Scientist: The target is a DUF6794 domain-containing protein from Paenibacillus, with this sequence: MRLRIDSLGGLIDYIIQNELTEKDKEFIVSIKESELIKLHFGLALYIRNNFELTDITKVPNLLKQYYDYKGIEKNSIGELFLHVDDISYDISIIIWERLRQLKA

The starting binder is a nanobody: QVQLVESGGGLVQAGDSLRLSCAASGRTISDYSIGWFRQALGKEREFVAVISWSGGYTYYTDSVKGRFTISRDNAKNTVYLQMNSLKPEDTAVYYCARLVGTRFGFQQDPLAFTYWGQGTQVTVSS

The predicted pose of the binder on its target:
């Protein structure tokens, strides 16, 4: 499924509410912080492939909100050259954190 | 249409090194996560290592950590598996494939991969 959600918070909420089954959530929450790399090769990959994050020109507002989240100035060297691997991985970590809080 | 071809296998002695290559033809593999699997005679295909699109993220099965290194050269559309300190237990046919994912957590099931190559034999004698 391909769906464009041009909002960082909106995308995260949509995935938690509409894409993850309870079994998916249990698996994600079970990942230890020392093993978060596992999210890169699962949820982050899914996000890139299904939510238009292989081409960041399609999600300019999401990208702006991501820079704000990371504390990255627009004129920082490398800001315009951030790899979508990093962006989707950070989104997946936010989801992991949110799910842990919801399970509490 | 991506076609992946493994090469670099051979017969070596325990303690030796080999470097396997996974070359892509058709389109670039620069936006693909690529993994290596191996299958010993009479056993199921098992995950070995995976590398991200950028090359900045890697993951290895426990039995090869510290001995194997996965890397990529996107200009050559090629992913490498450097295998050091080889053991007889590493004897297998080695396959590379593209990770497409079937679940939201870590994907080490062969069903999460596509574009499987034909494999290259690695034999490690004692």
């Amino acid at each position: 499924m391909r769906l464009r959600i041009d909002s960082l918070g909106g995308l995260i909420d949509y995935i938690i509410q509409n894409e993850l089954t309870e079994k998916d959530k249990e698996f994600i929450v079970s990942i230890k912080e020392s093993e978060l790399i596992k999210l890169h090769f699962g949820l982050a990959l899914y996000i890139r492939n299904n939510f238009e994050l292989t081409d960041i020109t399609k999600v300019p507002n999401l990208l702006k909100q991501y820079y704000d989240y990371k504390g990255i100035e627009k004129n920082s060297i490398g800001e315009l050259f951030l790899h979508v691997d990093d962006i989707s991985y950070d989104i997946s970590i936010i989801i992991w954190e949110r799910l842990r809080q919801l399970k509490a | 249409q991506v076609q992946l071809v493994e090469s670099g296998g051979g017969l070596v002695q325990a303690g030796d090194s080999l470097r396997l290559s996974c070359a892509a033809s058709g389109r670039t593999i620069s936006d693909y996560s690529i993994g290596w699997f191996r299958q010993a005679l009479g056993k199921e295909r098992e995950f070995v290592a995976v590398i991200s699109w950028s090359g900045g993220y890697t993951y290895y099965t426990d039995s090869v950590k510290g001995r194997f290194t996965i890397s990529r050269d996107n200009a050559k559309n090629t992913v490498y598996l450097q295998m050091n300190s080889l053991k007889p237990e590493d004897t297998a046919v080695y396959y590379c494939a593209r990770l497409v994912g079937t679940r939201f957590g870590f994907q080490q099931d062969p069903l999460a991969f596509t574009y499987w190559g034909q494999g290259t034999q690695v034999t490690v004698s004692s």

Colleague: Every structure and outcome here is a computed prediction, not an assay result.

Scientist: Numbering each chain sequentially, take Ser52 to Asn in the binder's CDR2. The serine rests against target Phe41 and hydrogen-bonds to Asp85. Is this variant predicted to bind more strongly?

Colleague: No, more weakly. Asparagine keeps the Phe41 contact but loses the hydrogen bond, and binder Trp53 loses its backbone bond to Asp85 while forming others. The larger side chain probably unsettles this loop.

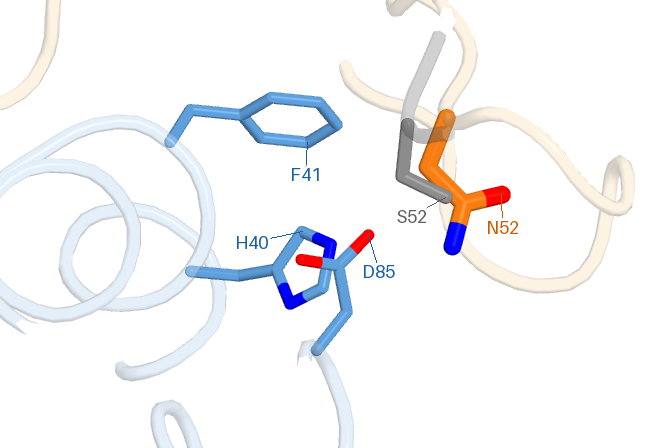
Ser52 to Asn near target His40, Phe41 and Asp85, with the old side chain gray, the new one orange and target residues blue. The close-ups each come from a single predicted structure, whose polar contacts are dashed; the text counts only contacts that most of the models share.

Scientist: Next, Ser54 to Met with Phe104 to Leu. Ser54 touches target His83 and hydrogen-bonds to Asp85. Phe104, in CDR3, contacts target Glu19, Leu20, Asp24, Leu43 and Tyr46, and bonds backbone to backbone with Leu43. Would this variant be preferred?

Colleague: No, the starting design is predicted to bind far better. The variant has no reliable placement on the target. Methionine lacks serine's hydroxyl and leucine lacks the ring, so either could contribute.

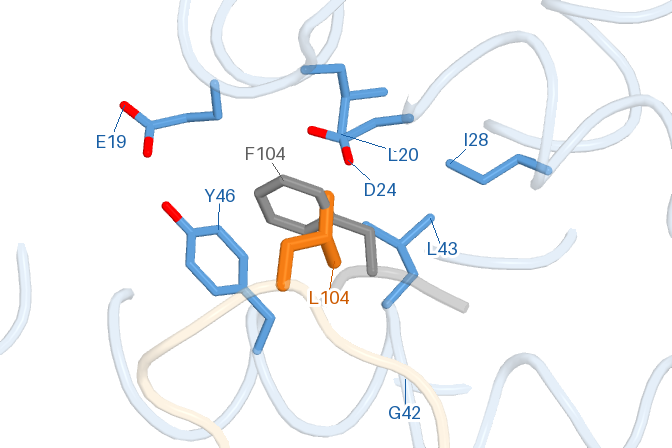
Phe104 to Leu near target Leu20, Asp24, Leu43 and Tyr46.

Scientist: How does Phe104 to Leu alone change affinity?

Colleague: It lowers predicted affinity, though less than the pair does. Leucine touches only target Asp24 and Phe27, and the Leu43 backbone bond disappears. Binder Arg103 picks up target Tyr46, apparently without making up the loss.

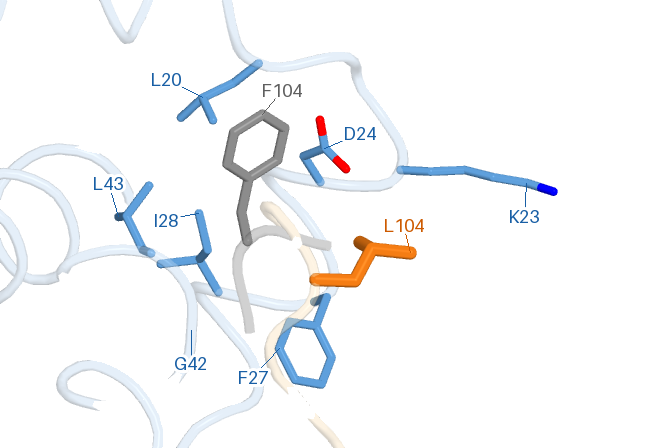
Phe104 to Leu near target Asp24, Phe27 and Leu43.

Scientist: Gly56 has no steady partner on the target. Explain how Gly56 to Arg, together with Phe104 to Ile, changes binding.

Colleague: The pair boosts predicted binding, and this becomes the working design. Arg56 forms a salt bridge with target Asp86 and a hydrogen bond to Phe81's backbone. Ile104 sits against target Asp24, Ile28 and Leu43, preserving the backbone bond. A positive charge plausibly suits the acidic patch, but neither substitution can be credited alone.

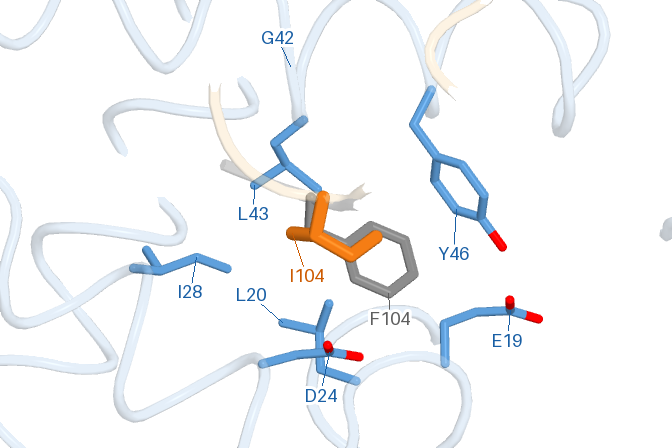
Phe104 to Ile near target Asp24, Ile28 and Leu43.

Scientist: Tyr57 lies against target Ile37, His40, Phe41, Asp85 and Tyr89, and hydrogen-bonds to Asp86. Briefly: Tyr57 to Ser, plus Ile104 to Leu at the Leu43 contact, and binding?

Colleague: They severely impair it in the prediction, leaving no trustworthy pose. Serine is probably too small to cover tyrosine's surface, though leucine at 104 may share the blame.

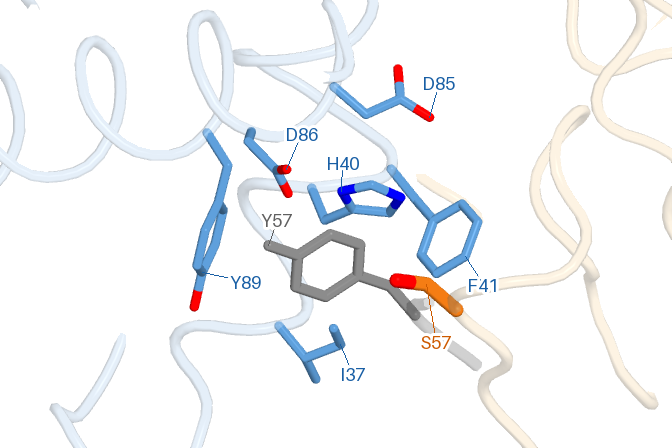
Tyr57 to Ser near target Ile37, His40, Phe41, Asp86 and Tyr89.

Scientist: I need a binder at least as good as the working design. Does Ser54 to Thr, at the contact with target His83 and Asp85, clear that bar?

Colleague: No, it is predicted to fall short. Threonine retains a side-chain hydrogen bond to Asp85, but the backbone bonds from binder positions 53 and 54 go, as does its packing against both target residues. The extra methyl may crowd the turn.

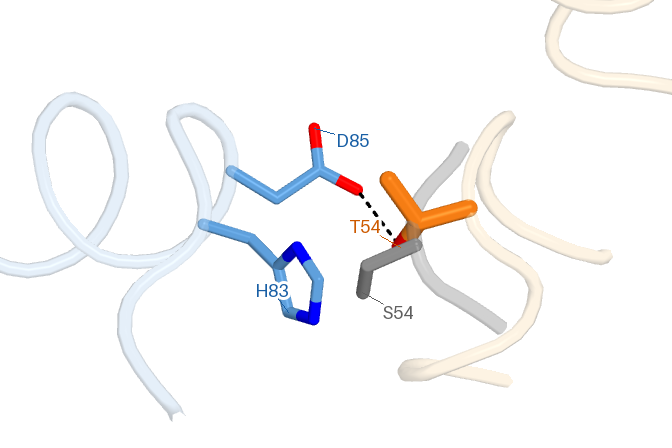
Ser54 to Thr near target His83 and Asp85.

Scientist: Ile104 meets target Asp24, Ile28 and Leu43. Is Ile104 to Val predicted to bind more strongly?

Colleague: No, it appears comparable, so isoleucine stays. Valine touches target Asp24, Phe27 and Ile28 and keeps the Leu43 backbone bond. Phenylalanine, isoleucine and valine all hold that bond while leucine loses it, suggesting it matters more than sheer size.

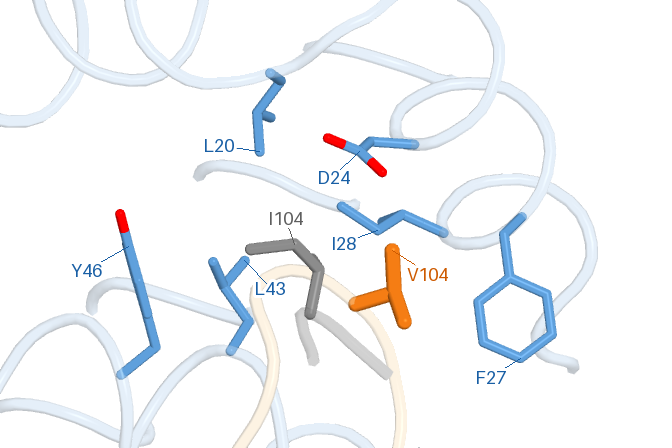
Ile104 to Val near target Asp24, Phe27, Ile28 and Leu43.

Scientist: Gly105 only grazes target Phe27, Lys38 and Gly42. Would Gly105 to Asn be preferred?

Colleague: No, the working design is expected to bind better. Asparagine settles against target Phe27, but binder Ser52 loses its hydrogen bond to Asp85 and Trp53 its backbone one. A side chain here may shift the whole binder.

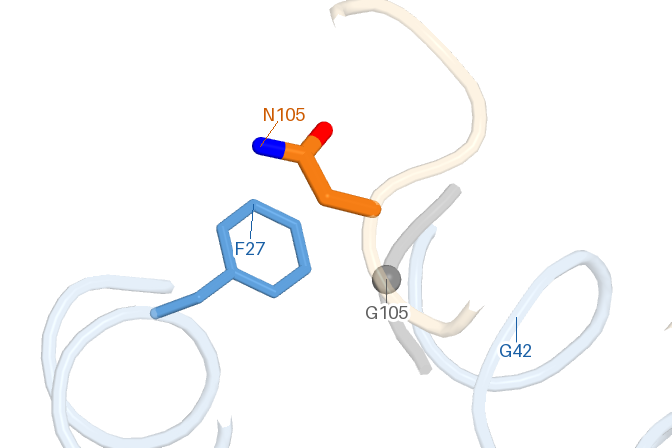
Gly105 to Asn near target Phe27 and Gly42.

Scientist: How does Ser52 to Pro with Arg103 to Leu change affinity? Ser52 engages target Phe41 and Asp85, while Arg103 just brushes Gly42.

Colleague: Predicted affinity drops sharply, and no dependable pose emerges. Proline removes the hydroxyl and constrains the backbone, which could disrupt the hold on Asp85, but the substitutions' effects cannot be separated.

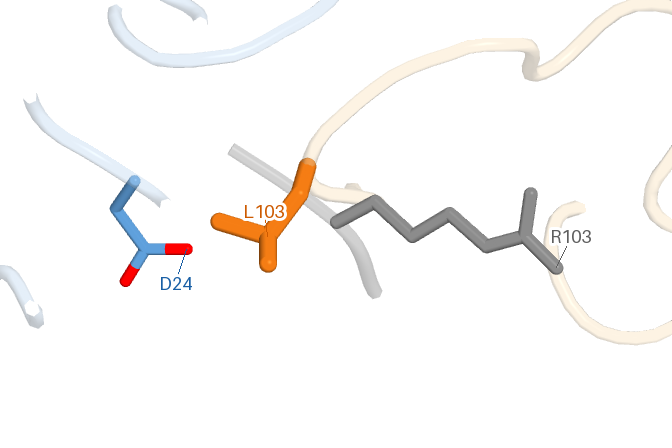
Arg103 to Leu near target Asp24, with the variant laid onto the earlier design's pose.

Scientist: Leu99, in CDR3, nestles against target Phe41 and Leu45. What does Leu99 to Arg do to binding?

Colleague: It erodes predicted binding badly, leaving the binder's position uncertain. A long, charged side chain is likely a poor match for those hydrophobic partners.

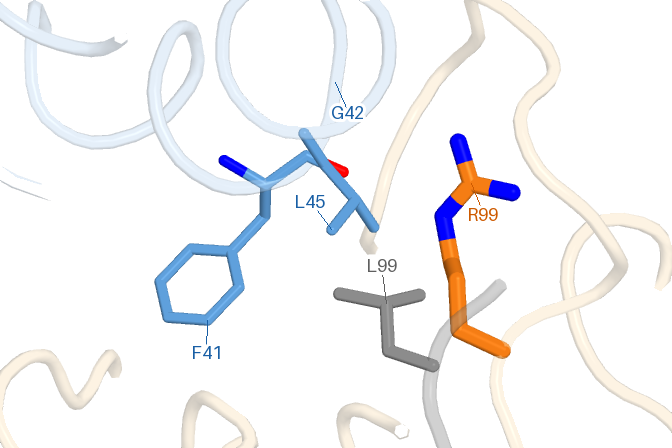
Leu99 to Arg near target Phe41, Gly42 and Leu45.

Scientist: Thr102 makes no consistent target contact. Briefly: Thr102 to Asp and binding?

Colleague: It improves predicted binding, and Asp102 joins the working design. The aspartate itself only skims target Tyr46. However, binder Val100 gains a backbone hydrogen bond to target Asn49, and binder Phe106 reaches target Phe27. The benefit may be indirect, through the shape of CDR3.

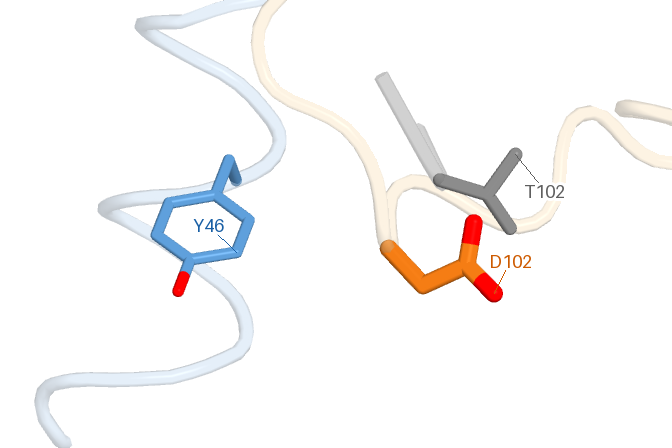
Thr102 to Asp near target Tyr46.

Scientist: Phe106 now contacts target Phe27, Lys38 and Phe41. Does Phe106 to Tyr at least match the working design?

Colleague: No, it falls short in the prediction. Tyrosine finds no lasting contact, and binder Ile104 loses its backbone bond to target Leu43, although binder Gln107 meets target Phe41. The added hydroxyl probably fits poorly in this largely nonpolar spot.

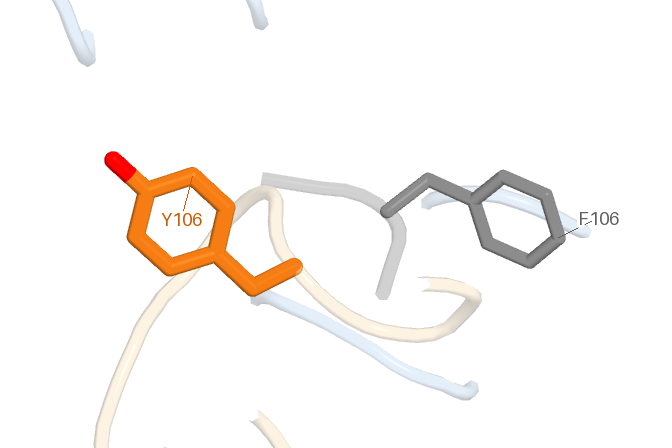
Phe106 to Tyr, with the old binder laid onto the new pose and no target residue close enough to draw.

Scientist: Asp31, in CDR1, makes a backbone hydrogen bond to target Arg48. Is Asp31 to Thr predicted to bind more strongly?

Colleague: No, about equally, so aspartate stays. Threonine has no steady partner, and binder Phe106 slips off target Phe27. Neither lost contact seems essential.

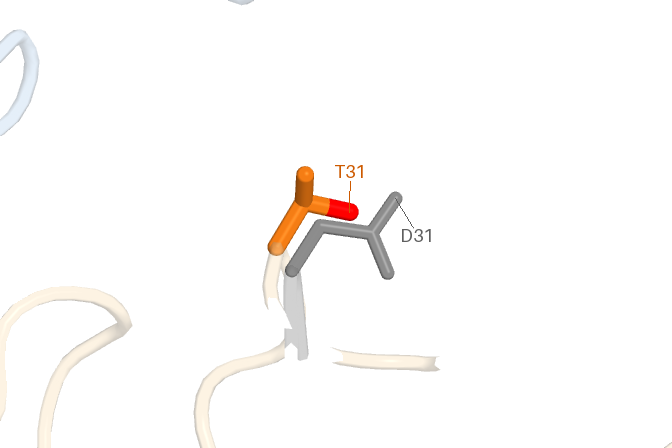
Asp31 to Thr, with no target residue close enough to draw.

Scientist: Gly101 lightly touches target Leu45, Tyr46, Asn49 and Asn50. Would Gly101 to Asn be preferred?

Colleague: No, the working design is predicted to bind far better. Asparagine presses against target Leu45 and Asn49 and makes a backbone bond to the latter, while binder Val100 loses its own. Those contacts don't explain so large a drop; the loop may need glycine's flexibility or small size.

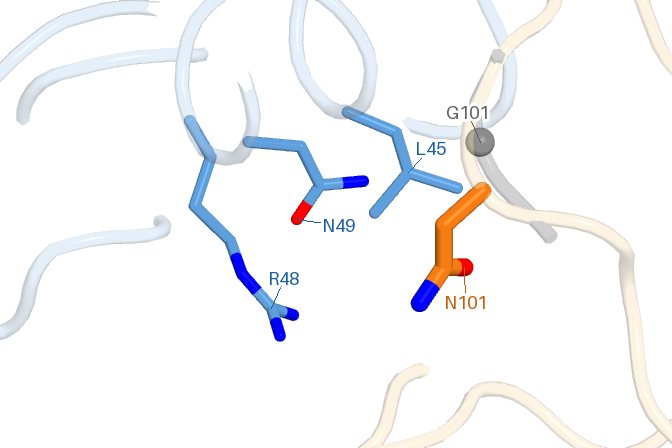
Gly101 to Asn near target Leu45, Arg48 and Asn49.

Scientist: At those same CDR3 sites, how does Gly101 to Pro with Phe106 to Tyr change affinity?

Colleague: It greatly lowers predicted affinity. Proline contacts target Asn49, tyrosine again has no stable partner, and binder Ser52 and Trp53 lose hydrogen bonds to target Asp85. Tyrosine alone costs less, so replacing the glycine probably adds to the damage.

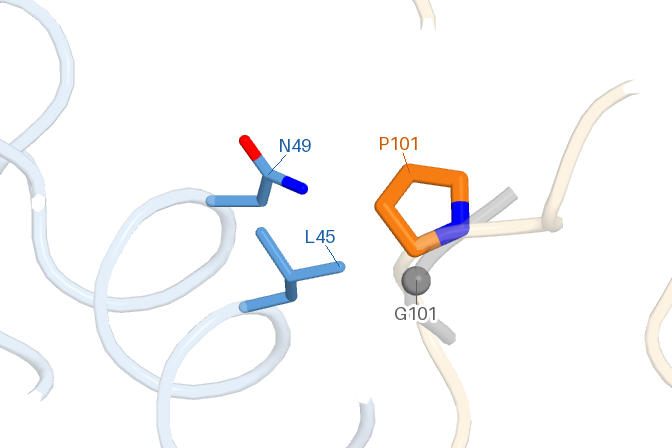
Gly101 to Pro near target Leu45 and Asn49.

Scientist: Back at the contact with target Phe41 and Leu45, explain how Leu99 to Phe changes binding.

Colleague: It erodes predicted binding, though less than arginine does. The ring reaches both partners, but binder Val100 loses its backbone bond to target Asn49. The site seems to favor a hydrophobic side chain of about leucine's size.

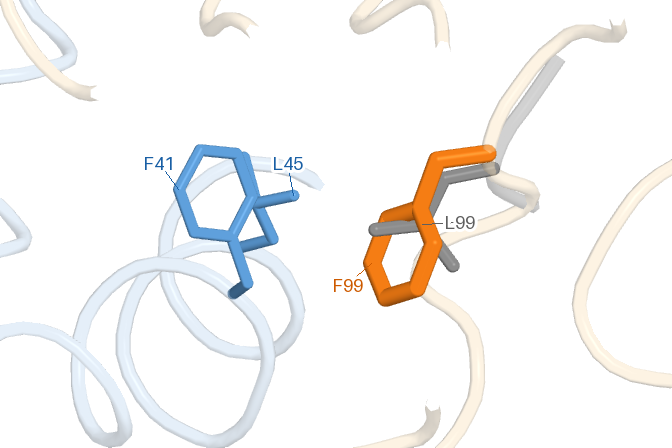
Leu99 to Phe near target Phe41 and Leu45.

Scientist: Briefly: Tyr57 to His, replacing the broad contact around target Phe41 and the hydrogen bond to Asp86, and binding?

Colleague: It strongly impairs predicted binding. Histidine still touches target Ile37, His40, Phe41 and Tyr89, but neither Asp85 nor Asp86. Binder Ser52 and Trp53 also lose their original bonds to Asp85. Tyrosine's reach and hydroxyl likely help anchor CDR2.

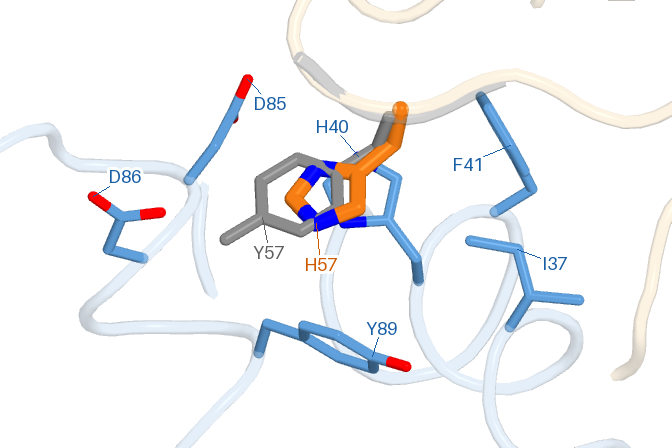
Tyr57 to His near target Ile37, His40, Phe41, Asp85, Asp86 and Tyr89.

Scientist: Trp53 leans on target Arg48, Thr54, His83 and Val84, with a backbone hydrogen bond to Asp85. Is Trp53 to Glu at least as good as the working design?

Colleague: Yes, it is predicted to surpass it, and the substitution is kept. Glutamate forms a salt bridge with target Arg48 and preserves the backbone bond, while binder Tyr57 gains packing against target Asp86. The charge pairing apparently outweighs both the lost ring and the like charge of nearby Asp85.

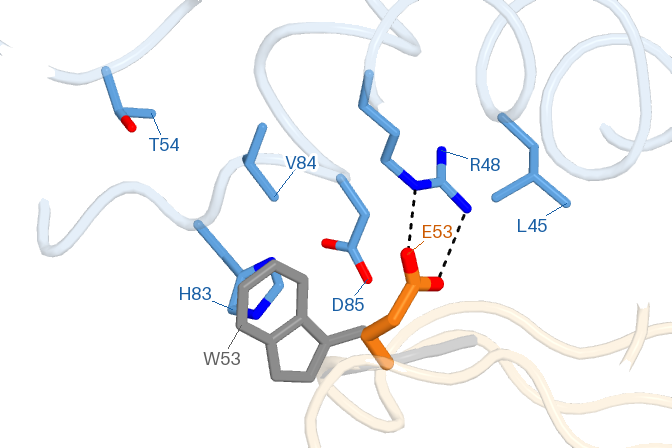
Trp53 to Glu near target Arg48, Thr54, His83, Val84 and Asp85.

Scientist: Which design is best overall?

Colleague: The one carrying Trp53 to Glu, Gly56 to Arg, Thr102 to Asp and Phe104 to Ile. It is predicted to bind far better than the start, with a confidently modelled interface: QVQLVESGGGLVQAGDSLRLSCAASGRTISDYSIGWFRQALGKEREFVAVISESGRYTYYTDSVKGRFTISRDNAKNTVYLQMNSLKPEDTAVYYCARLVGDRIGFQQDPLAFTYWGQGTQVTVSS

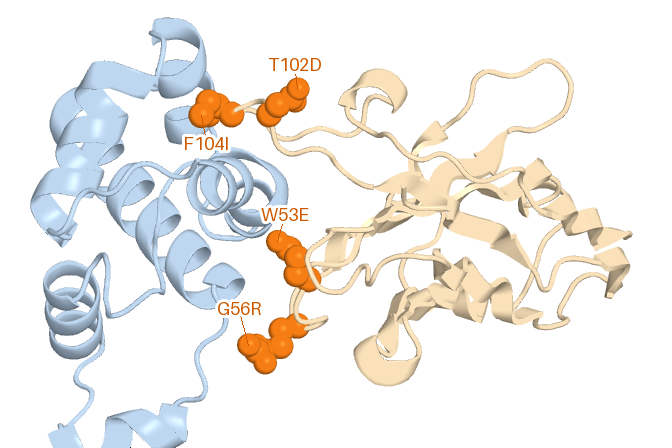
The whole final complex, with the target pale blue, the binder pale orange and side chains that differ from the start as orange spheres.

Scientist: So what does this target want from a binder?

Colleague: The predictions favor nonpolar cover around target Phe41, supplied by binder Val50, Tyr57, Tyr59, Leu99 and Phe106. In CDR2, they favor small serines at 52 and 54 bonding to target Asp85, tyrosine at 57 reaching Asp86, and glutamate at 53 facing Arg48. Arginine at 56 complements target Asp86, though its benefit is seen only alongside Ile104.

In CDR3, they favor isoleucine or valine at 104 with the backbone bond to target Leu43 intact, glycines at 101 and 105, and aspartate at 102, which accompanies backbone bonding to target Asn49.

They argue against enlarging those serines or glycines, shortening Tyr57, placing charge or extra bulk at 99, using leucine at 104, or adding a hydroxyl at 106.